Client: My target is a HigA family antidote protein from Alphaproteobacteria: MGQTETYKVEDINDLDLSDIVDGGTLDPVHPGEILKEEFLDPMEITPYRLAKAIHVPPNRINMIINGKRNITMDTAVRLAKFFGTSSDLWIGLQNHYDEDMLDINLDEIVSYEEIQHKNGQH

My starting nanobody is: QVQLVETGGGLVQAGGSLRLSCATSGFTFDDYVLGWYRQAPGKERELVASIVGGVAINYADSVKGRFTISRDNAKNTISLEMNSLKPDDTAVYYCNIRDLKNYGVQNWGQGTQVTVSS

Backbone model:
Amino acid sequence: MGQTETYKVEDINDLDLSDIVDGGTLDPVHPGEILKEEFLDPMEITPYRLAKAIHVPPNRINMIINGKRNITMDTAVRLAKFFGTSSDLWIGLQNHYDEDMLDINLDEIVSYEEIQHKNGQH
Amino acid sequence: QVQLVETGGGLVQAGGSLRLSCATSGFTFDDYVLGWYRQAPGKERELVASIVGGVAINYADSVKGRFTISRDNAKNTISLEMNSLKPDDTAVYYCNIRDLKNYGVQNWGQGTQVTVSS
Repeated sequence: MGQTETYKVEDINDLDLSDIVDGGTLDPVHPGEILKEEFLDPMEITPYRLAKAIHVPPNRINMIINGKRNITMDTAVRLAKFFGTSSDLWIGLQNHYDEDMLDINLDEIVSYEEIQHKNGQH
Repeated sequence: QVQLVETGGGLVQAGGSLRLSCATSGFTFDDYVLGWYRQAPGKERELVASIVGGVAINYADSVKGRFTISRDNAKNTISLEMNSLKPDDTAVYYCNIRDLKNYGVQNWGQGTQVTVSS
């Protein structure tokens, strides 16, 4: 849980949500931020102790929470076992982050439907 | 899509206890932050307690040691056991589910009134 937004959720009419709702650009959320804020901080577990508990290299969790390392399937399964979540949570968070970080010009890709329209009648 | 219905509110004397229950529309809780919030008249809605993964539990300082959040996946319920109630605990209590996989999108119940008299 972040320190502000979830604790201070109000009716949208009573809150200045322009930086959240009105097309505001939030920095992509690395899955390590979720791991730190929603799990480690409330449980008072250090990254080092988590790494030892799930049998990964000592610095891996610290790198993940600092956004320096992605969560692989192997790590996701270990986190899921330890925290009682699905592994799909961790992989899904990583996939959302990876998608948010993509810099692809999709306009240069012609959809199959558009190809069919160009080759046929409208 | 997700429906949340709170029950268990009411009038109780200071020092008393209440148990709030939140019935959900039925799905696995494992990847959600489940929580109770409250809002007193003229105040902002505030987090009371939350639980994620069944082990990561967070309480507001004002309720630590007095309130206990729990979940029951088999019954699709989220509970808040409130002990040693104080007049300052008077508020409408809301059940909340936050979907971690969907940018933290929240679903709210309609609320249940808790009134603590002296």

How does it sit?

Consultant: Every structure and binding effect here is computed, not measured, and numbering is sequential along each chain. The binder's CDR1 meets target Ser86 and Leu89, while CDR2 rests against target Phe39, Met43 and Phe83. In CDR3, Leu100 lies against target Ile34, Glu38 and Leu89, flanked by Arg98 and Lys101, which form salt bridges with target Glu38 and Asp88.

Client: What happens to binding with histidine in place of binder Asp31 and phenylalanine in place of Ala56?

Consultant: It likely goes down. Asp31 hydrogen-bonds to target Ser86, and Ala56 sits against target Phe39 and Met43, where a ring may not fit. No reliable pose emerges, so the cause is uncertain.

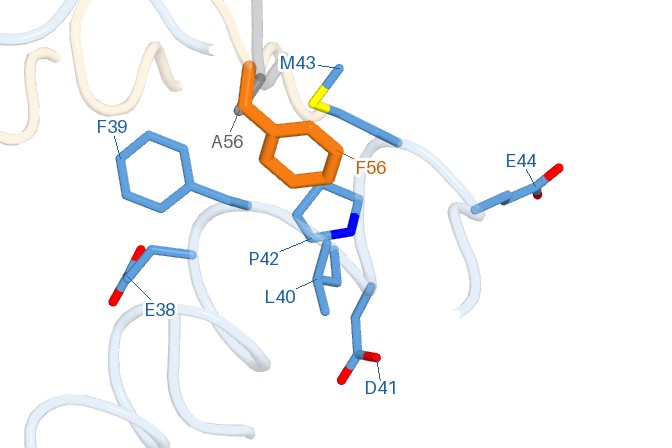
Phenylalanine in place of Ala56, overlaid near target Phe39 and Met43, with old side chain gray, new orange and target blue. Dashes in these pictures mark polar contacts in a single prediction; only those that persist from model to model count as bonds in the text.

Client: Imagine histidine in place of binder Arg98, arginine in place of Leu100 and glycine in place of Lys101. How does affinity compare?

Consultant: It is predicted to be lower, with no dependable pose. These replacements remove the side chains forming both CDR3 salt bridges and bring charge to a largely hydrophobic patch.

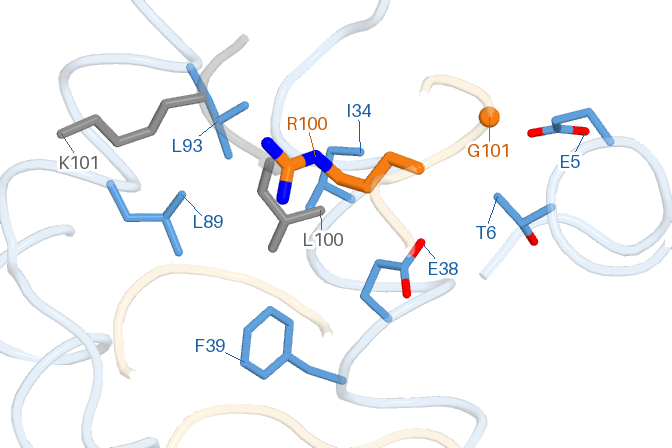
Arginine in place of Leu100 and glycine in place of Lys101, overlaid near target Ile34, Glu38 and Leu89.

Client: Estimate the effect of tyrosine in place of binder Gly53 and glutamine in place of Arg98.

Consultant: It likely impairs binding. Gly53 grazes target residues 83 to 85, possibly leaving little room, and glutamine lacks the charge to pair with target Glu38. The pose is unresolved.

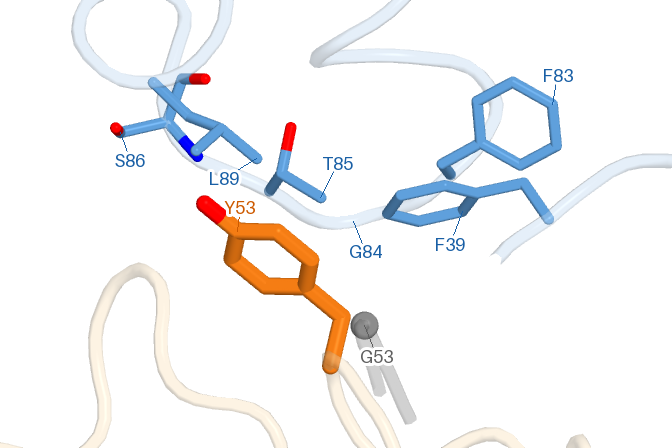
Tyrosine in place of Gly53, overlaid near target Phe83, Gly84 and Thr85.

Client: What about aspartate in place of binder Val55 and isoleucine in place of Leu100?

Consultant: Binding likely drops, without a trustworthy pose. Burying a charge against Val55's partners, target Met43 and Phe83, could be costly, as could reshaping residue 100.

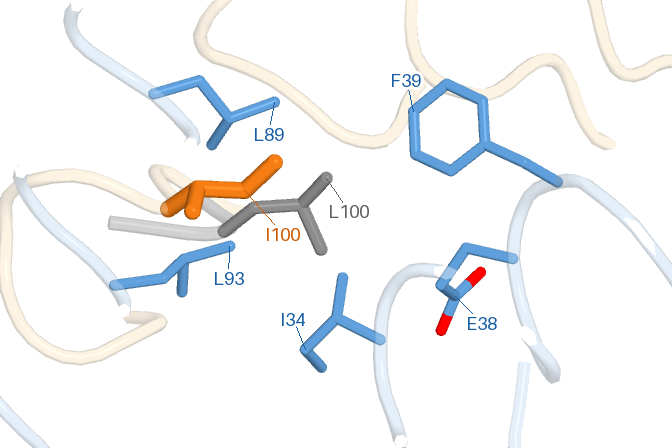
Isoleucine in place of Leu100, overlaid near target Ile34, Phe39 and Leu89.

Client: Suppose the next step puts leucine in place of binder Gly53 and threonine in place of Ile57.

Consultant: Expect lower affinity. Ile57 only brushes target Pro42, so I suspect bulk at 53, but no clear pose supports that. The starting design remains the current lead.

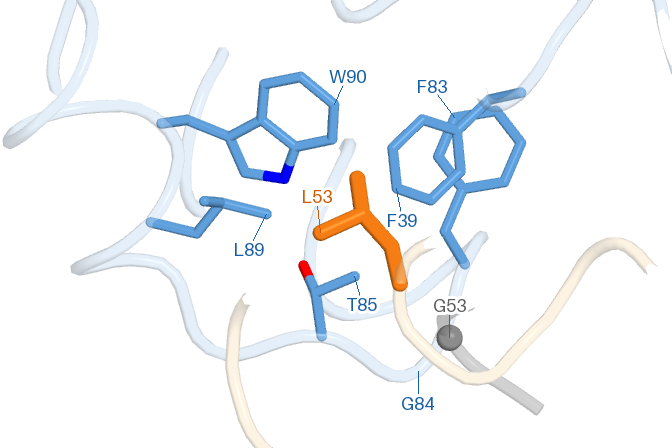
Leucine in place of Gly53, overlaid near target Phe39 and Thr85.

Client: How do you judge leucine in place of binder Val55 and glutamate in place of Arg98?

Consultant: They likely maintain binding, so the current lead stays. Leu55 scarcely reaches target Met43, Glu98 faces the like charge of target Glu38, and binder Lys101 loses its salt bridge. Binder Tyr103 gains contact with target Leu93 as the pose shifts, which may compensate.

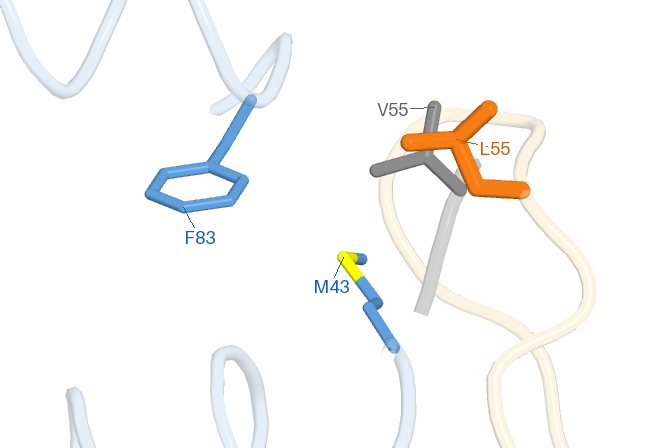
Leucine in place of Val55, with target Met43 and Phe83.

Client: What happens with isoleucine in place of both binder Val55 and Lys101?

Consultant: Binding likely goes up, making this the current lead. Ile55 keeps target Met43 and Phe83. Residue 101 gives up its salt bridge and its backbone hydrogen bond to target His96, but now lies along target Leu89, Gly92 and Leu93. That helix face may prefer a hydrophobic partner, though either replacement could contribute.

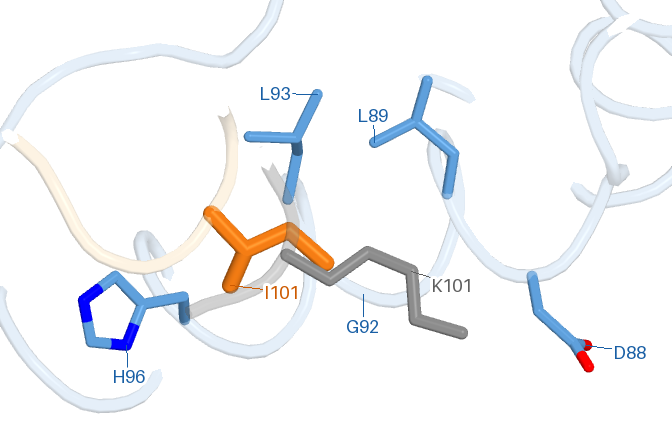
Isoleucine in place of Lys101, with target Leu89, Gly92 and Leu93.

Client: Picture threonine in place of binder Val33, tyrosine in place of Leu100 and glycine in place of Asn107.

Consultant: Predicted affinity is much lower, with no credible pose. Val33 and Asn107 contribute little contact, whereas Leu100 nestles among target Glu38, Phe39 and Leu89, so tyrosine may be too large there.

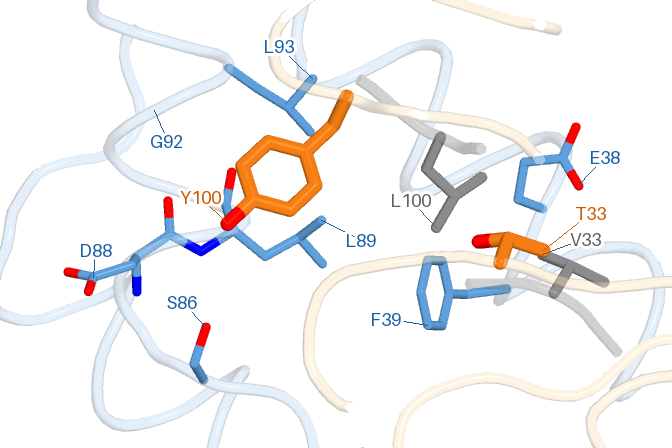
Tyrosine in place of Leu100 and threonine in place of Val33, with target Glu38, Phe39 and Leu89.

Client: Your estimate for histidine in place of binder Asn102 and arginine in place of Tyr103?

Consultant: They likely improve binding greatly, and become the current lead. Arg103 keeps tyrosine's contact with target Val29 and adds Ile34, while His102 just reaches target His96. The pose shifts, and these modest gains don't fully explain the size of the effect.

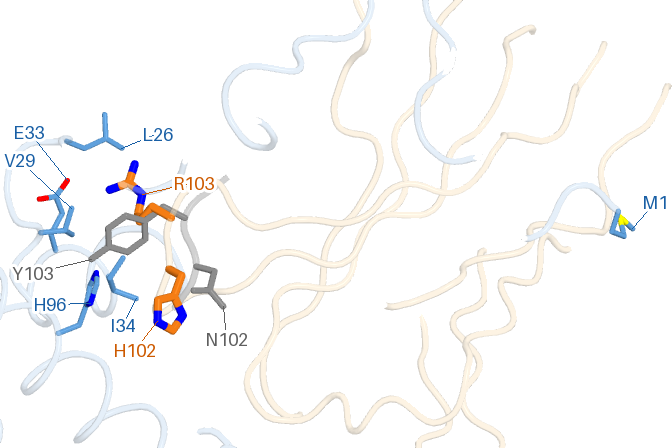
Arginine in place of Tyr103 and histidine in place of Asn102, with target Val29, Ile34 and His96.

Client: What happens with alanine in place of binder Val52 and tyrosine in place of Arg103?

Consultant: Binding likely falls sharply. Ala52 still meets target Phe39. Tyr103 gains target His96 and a hydrogen bond to target Asp100, but loses Ile34. With the previous step, this suggests arginine suits 103, without isolating it.

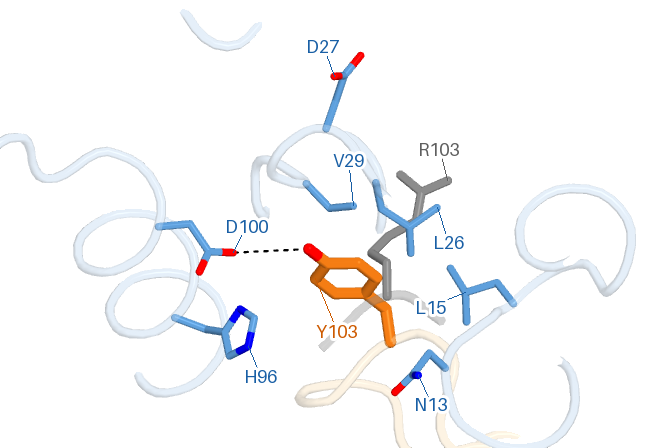
Tyrosine in place of Arg103, with target Val29, His96 and Asp100.

Client: Imagine asparagine in place of binder Asp31 and arginine in place of Val33.

Consultant: Expect far lower affinity. Asn31 loses the hydrogen bonds to target Ser86, and Arg33 merely skims target Glu38. In the shifted pose, binder Arg98 loses its salt bridge and Leu100 leaves target Phe39, so the damage seems widespread.

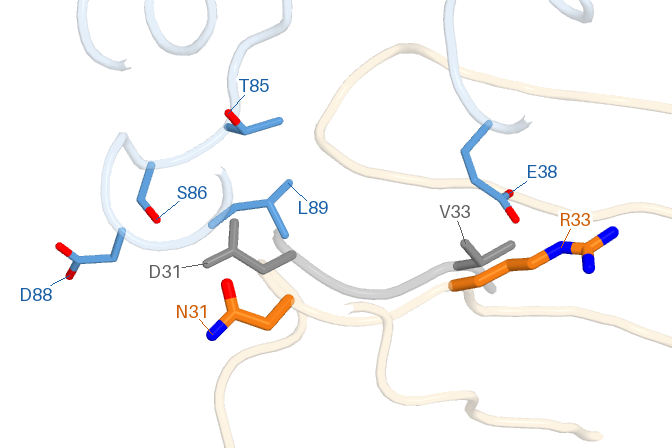
Asparagine in place of Asp31 and arginine in place of Val33, with target Glu38, Ser86 and Leu89.

Client: Estimate histidine in place of binder Val52 and asparagine in place of Gly54.

Consultant: They likely impair binding severely. His52 keeps target Phe39 and adds Thr85, but residue 54 loses its light touch on target Phe83 and Gly84. Larger, polar side chains may keep CDR2 from settling closely.

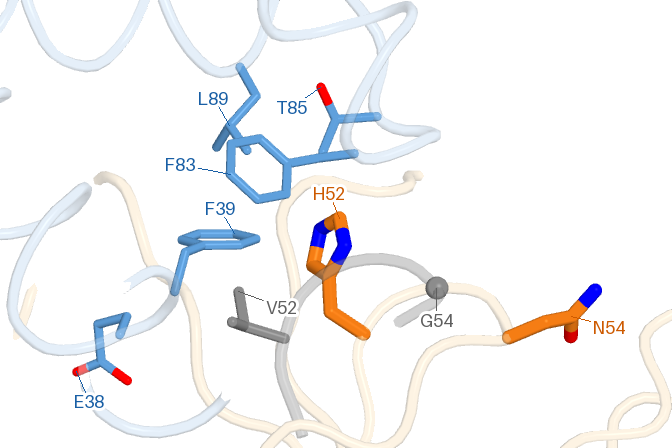
Histidine in place of Val52 and asparagine in place of Gly54, with target Phe39, Phe83 and Thr85.

Client: What about valine in place of binder Ile55 and lysine in place of Ile101?

Consultant: Binding likely goes down steeply. Val55 retains target Met43 and Phe83, but Lys101 holds only target His96, abandoning Leu89, Gly92 and Leu93. Binder Asp31 also loses its contacts. This reversal supports the isoleucine pair.

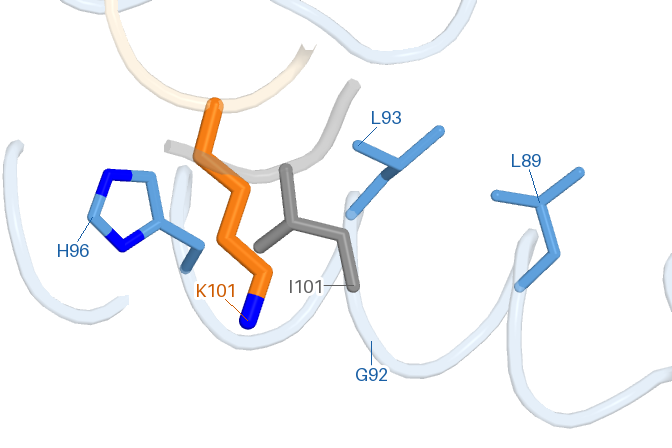
Lysine in place of Ile101, with target Leu89, Gly92, Leu93 and His96.

Client: Suppose tyrosine in place of binder Gly53 and valine in place of Ile55.

Consultant: Predicted affinity is much lower. Tyr53 reaches target Phe39 and Thr85, and binder Arg103 gains a salt bridge to target Glu37. However, residue 55 loses target Phe83 and binder Asp31 loses its hydrogen bonds, perhaps because the ring displaces the loops.

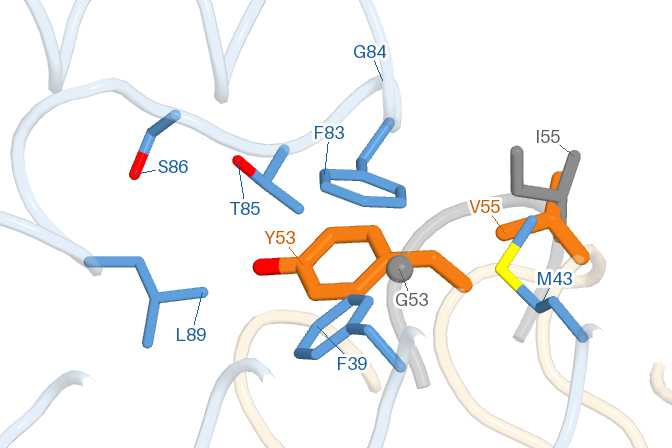
Tyrosine in place of Gly53 and valine in place of Ile55, with target Phe39, Met43, Phe83 and Thr85.

Client: How do you judge arginine in place of binder Val33, and alanine in place of both Val52 and Gly54?

Consultant: They likely improve binding, giving a new current lead. Arg33 forms a salt bridge with target Glu38 and hydrogen-bonds to its backbone. Ala52 keeps target Phe39, and Ala54 bonds backbone to backbone with target Phe83 and Gly84. Binder Arg71 also bonds to Gly84, and Asp30 meets target Ser86, although Asp31's hydrogen bonds and Arg103's contact with target Val29 disappear. Arg33 and Ala52 each appear in earlier unfavorable steps, so context seems to matter.

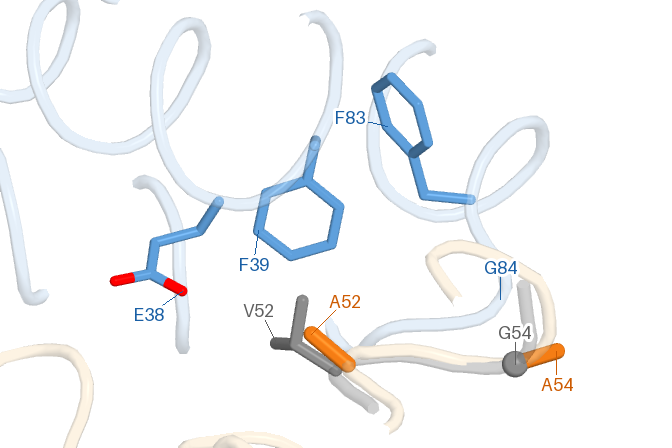
Alanine in place of Gly54 and Val52, with target Phe39, Phe83 and Gly84.

Client: What happens with tyrosine in place of binder Asp30 and glutamate in place of Asp31?

Consultant: Binding likely stays put, as does the current lead. Both positions keep their partners, target Ser86 and Leu89. Glu31 approaches the like-charged target Asp88, perhaps offset by binder Arg103 regaining target Val29.

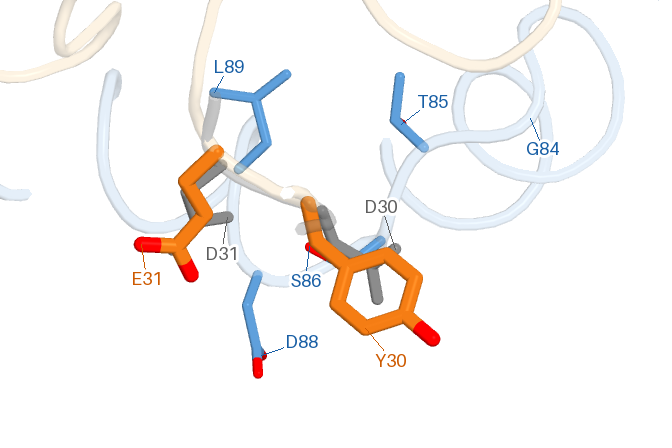
Tyrosine in place of Asp30 and glutamate in place of Asp31, with target Ser86, Asp88 and Leu89.

Client: Imagine serine in place of binder Arg33, isoleucine in place of Leu100 and tyrosine in place of Ile101.

Consultant: Expect far lower affinity, with no convincing pose. Serine cannot make the salt bridge to target Glu38, and both hydrophobic residues around target Leu89 change shape. Any of these could be responsible.

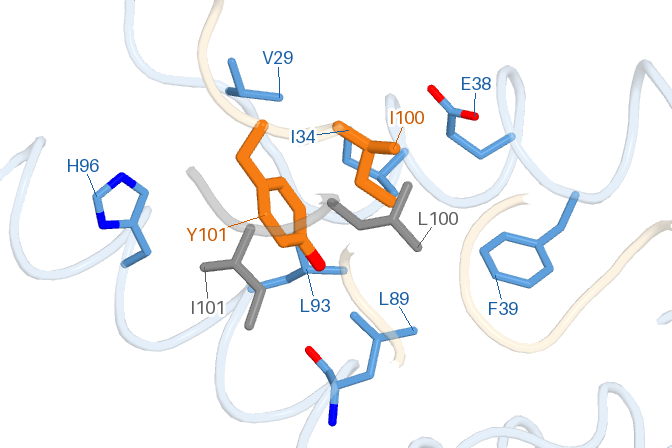
Tyrosine in place of Ile101 and isoleucine in place of Leu100, overlaid near target Phe39, Leu89 and Leu93.

Client: Which design is best overall?

Consultant: The one carrying Arg33, Ala52, Ala54, Ile55, Ile101, His102 and Arg103, predicted to bind far better than the start, with a confidently modelled interface: QVQLVETGGGLVQAGGSLRLSCATSGFTFDDYRLGWYRQAPGKERELVASIAGAIAINYADSVKGRFTISRDNAKNTISLEMNSLKPDDTAVYYCNIRDLIHRGVQNWGQGTQVTVSS

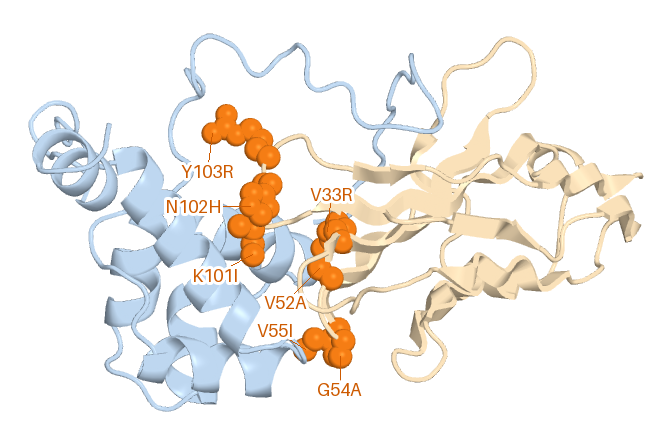
The final complex, target pale blue and binder pale orange, with changed side chains as orange spheres.

Client: What does this target want from a binder?

Consultant: The predictions favor aliphatic side chains on its hydrophobic surface: binder Leu100 against target Phe39 and Leu89, Ile101 along target Leu89 to His96, and Ile55 on target Met43 and Phe83. They favor small residues at binder 52, 53, 54 and 56, plausibly letting the backbone approach target Gly84. Arginines at binder 33 and 98 complement target Glu38, though one variant tolerates losing Arg98, and binder Arg103 ends up bonded to the backbone of target Asp27.

They disfavor variants with bulk at binder 53, aspartate at 55, lysine restored at 101 or any tested replacement of Leu100. Since every step combines replacements, these single-position preferences remain inferences.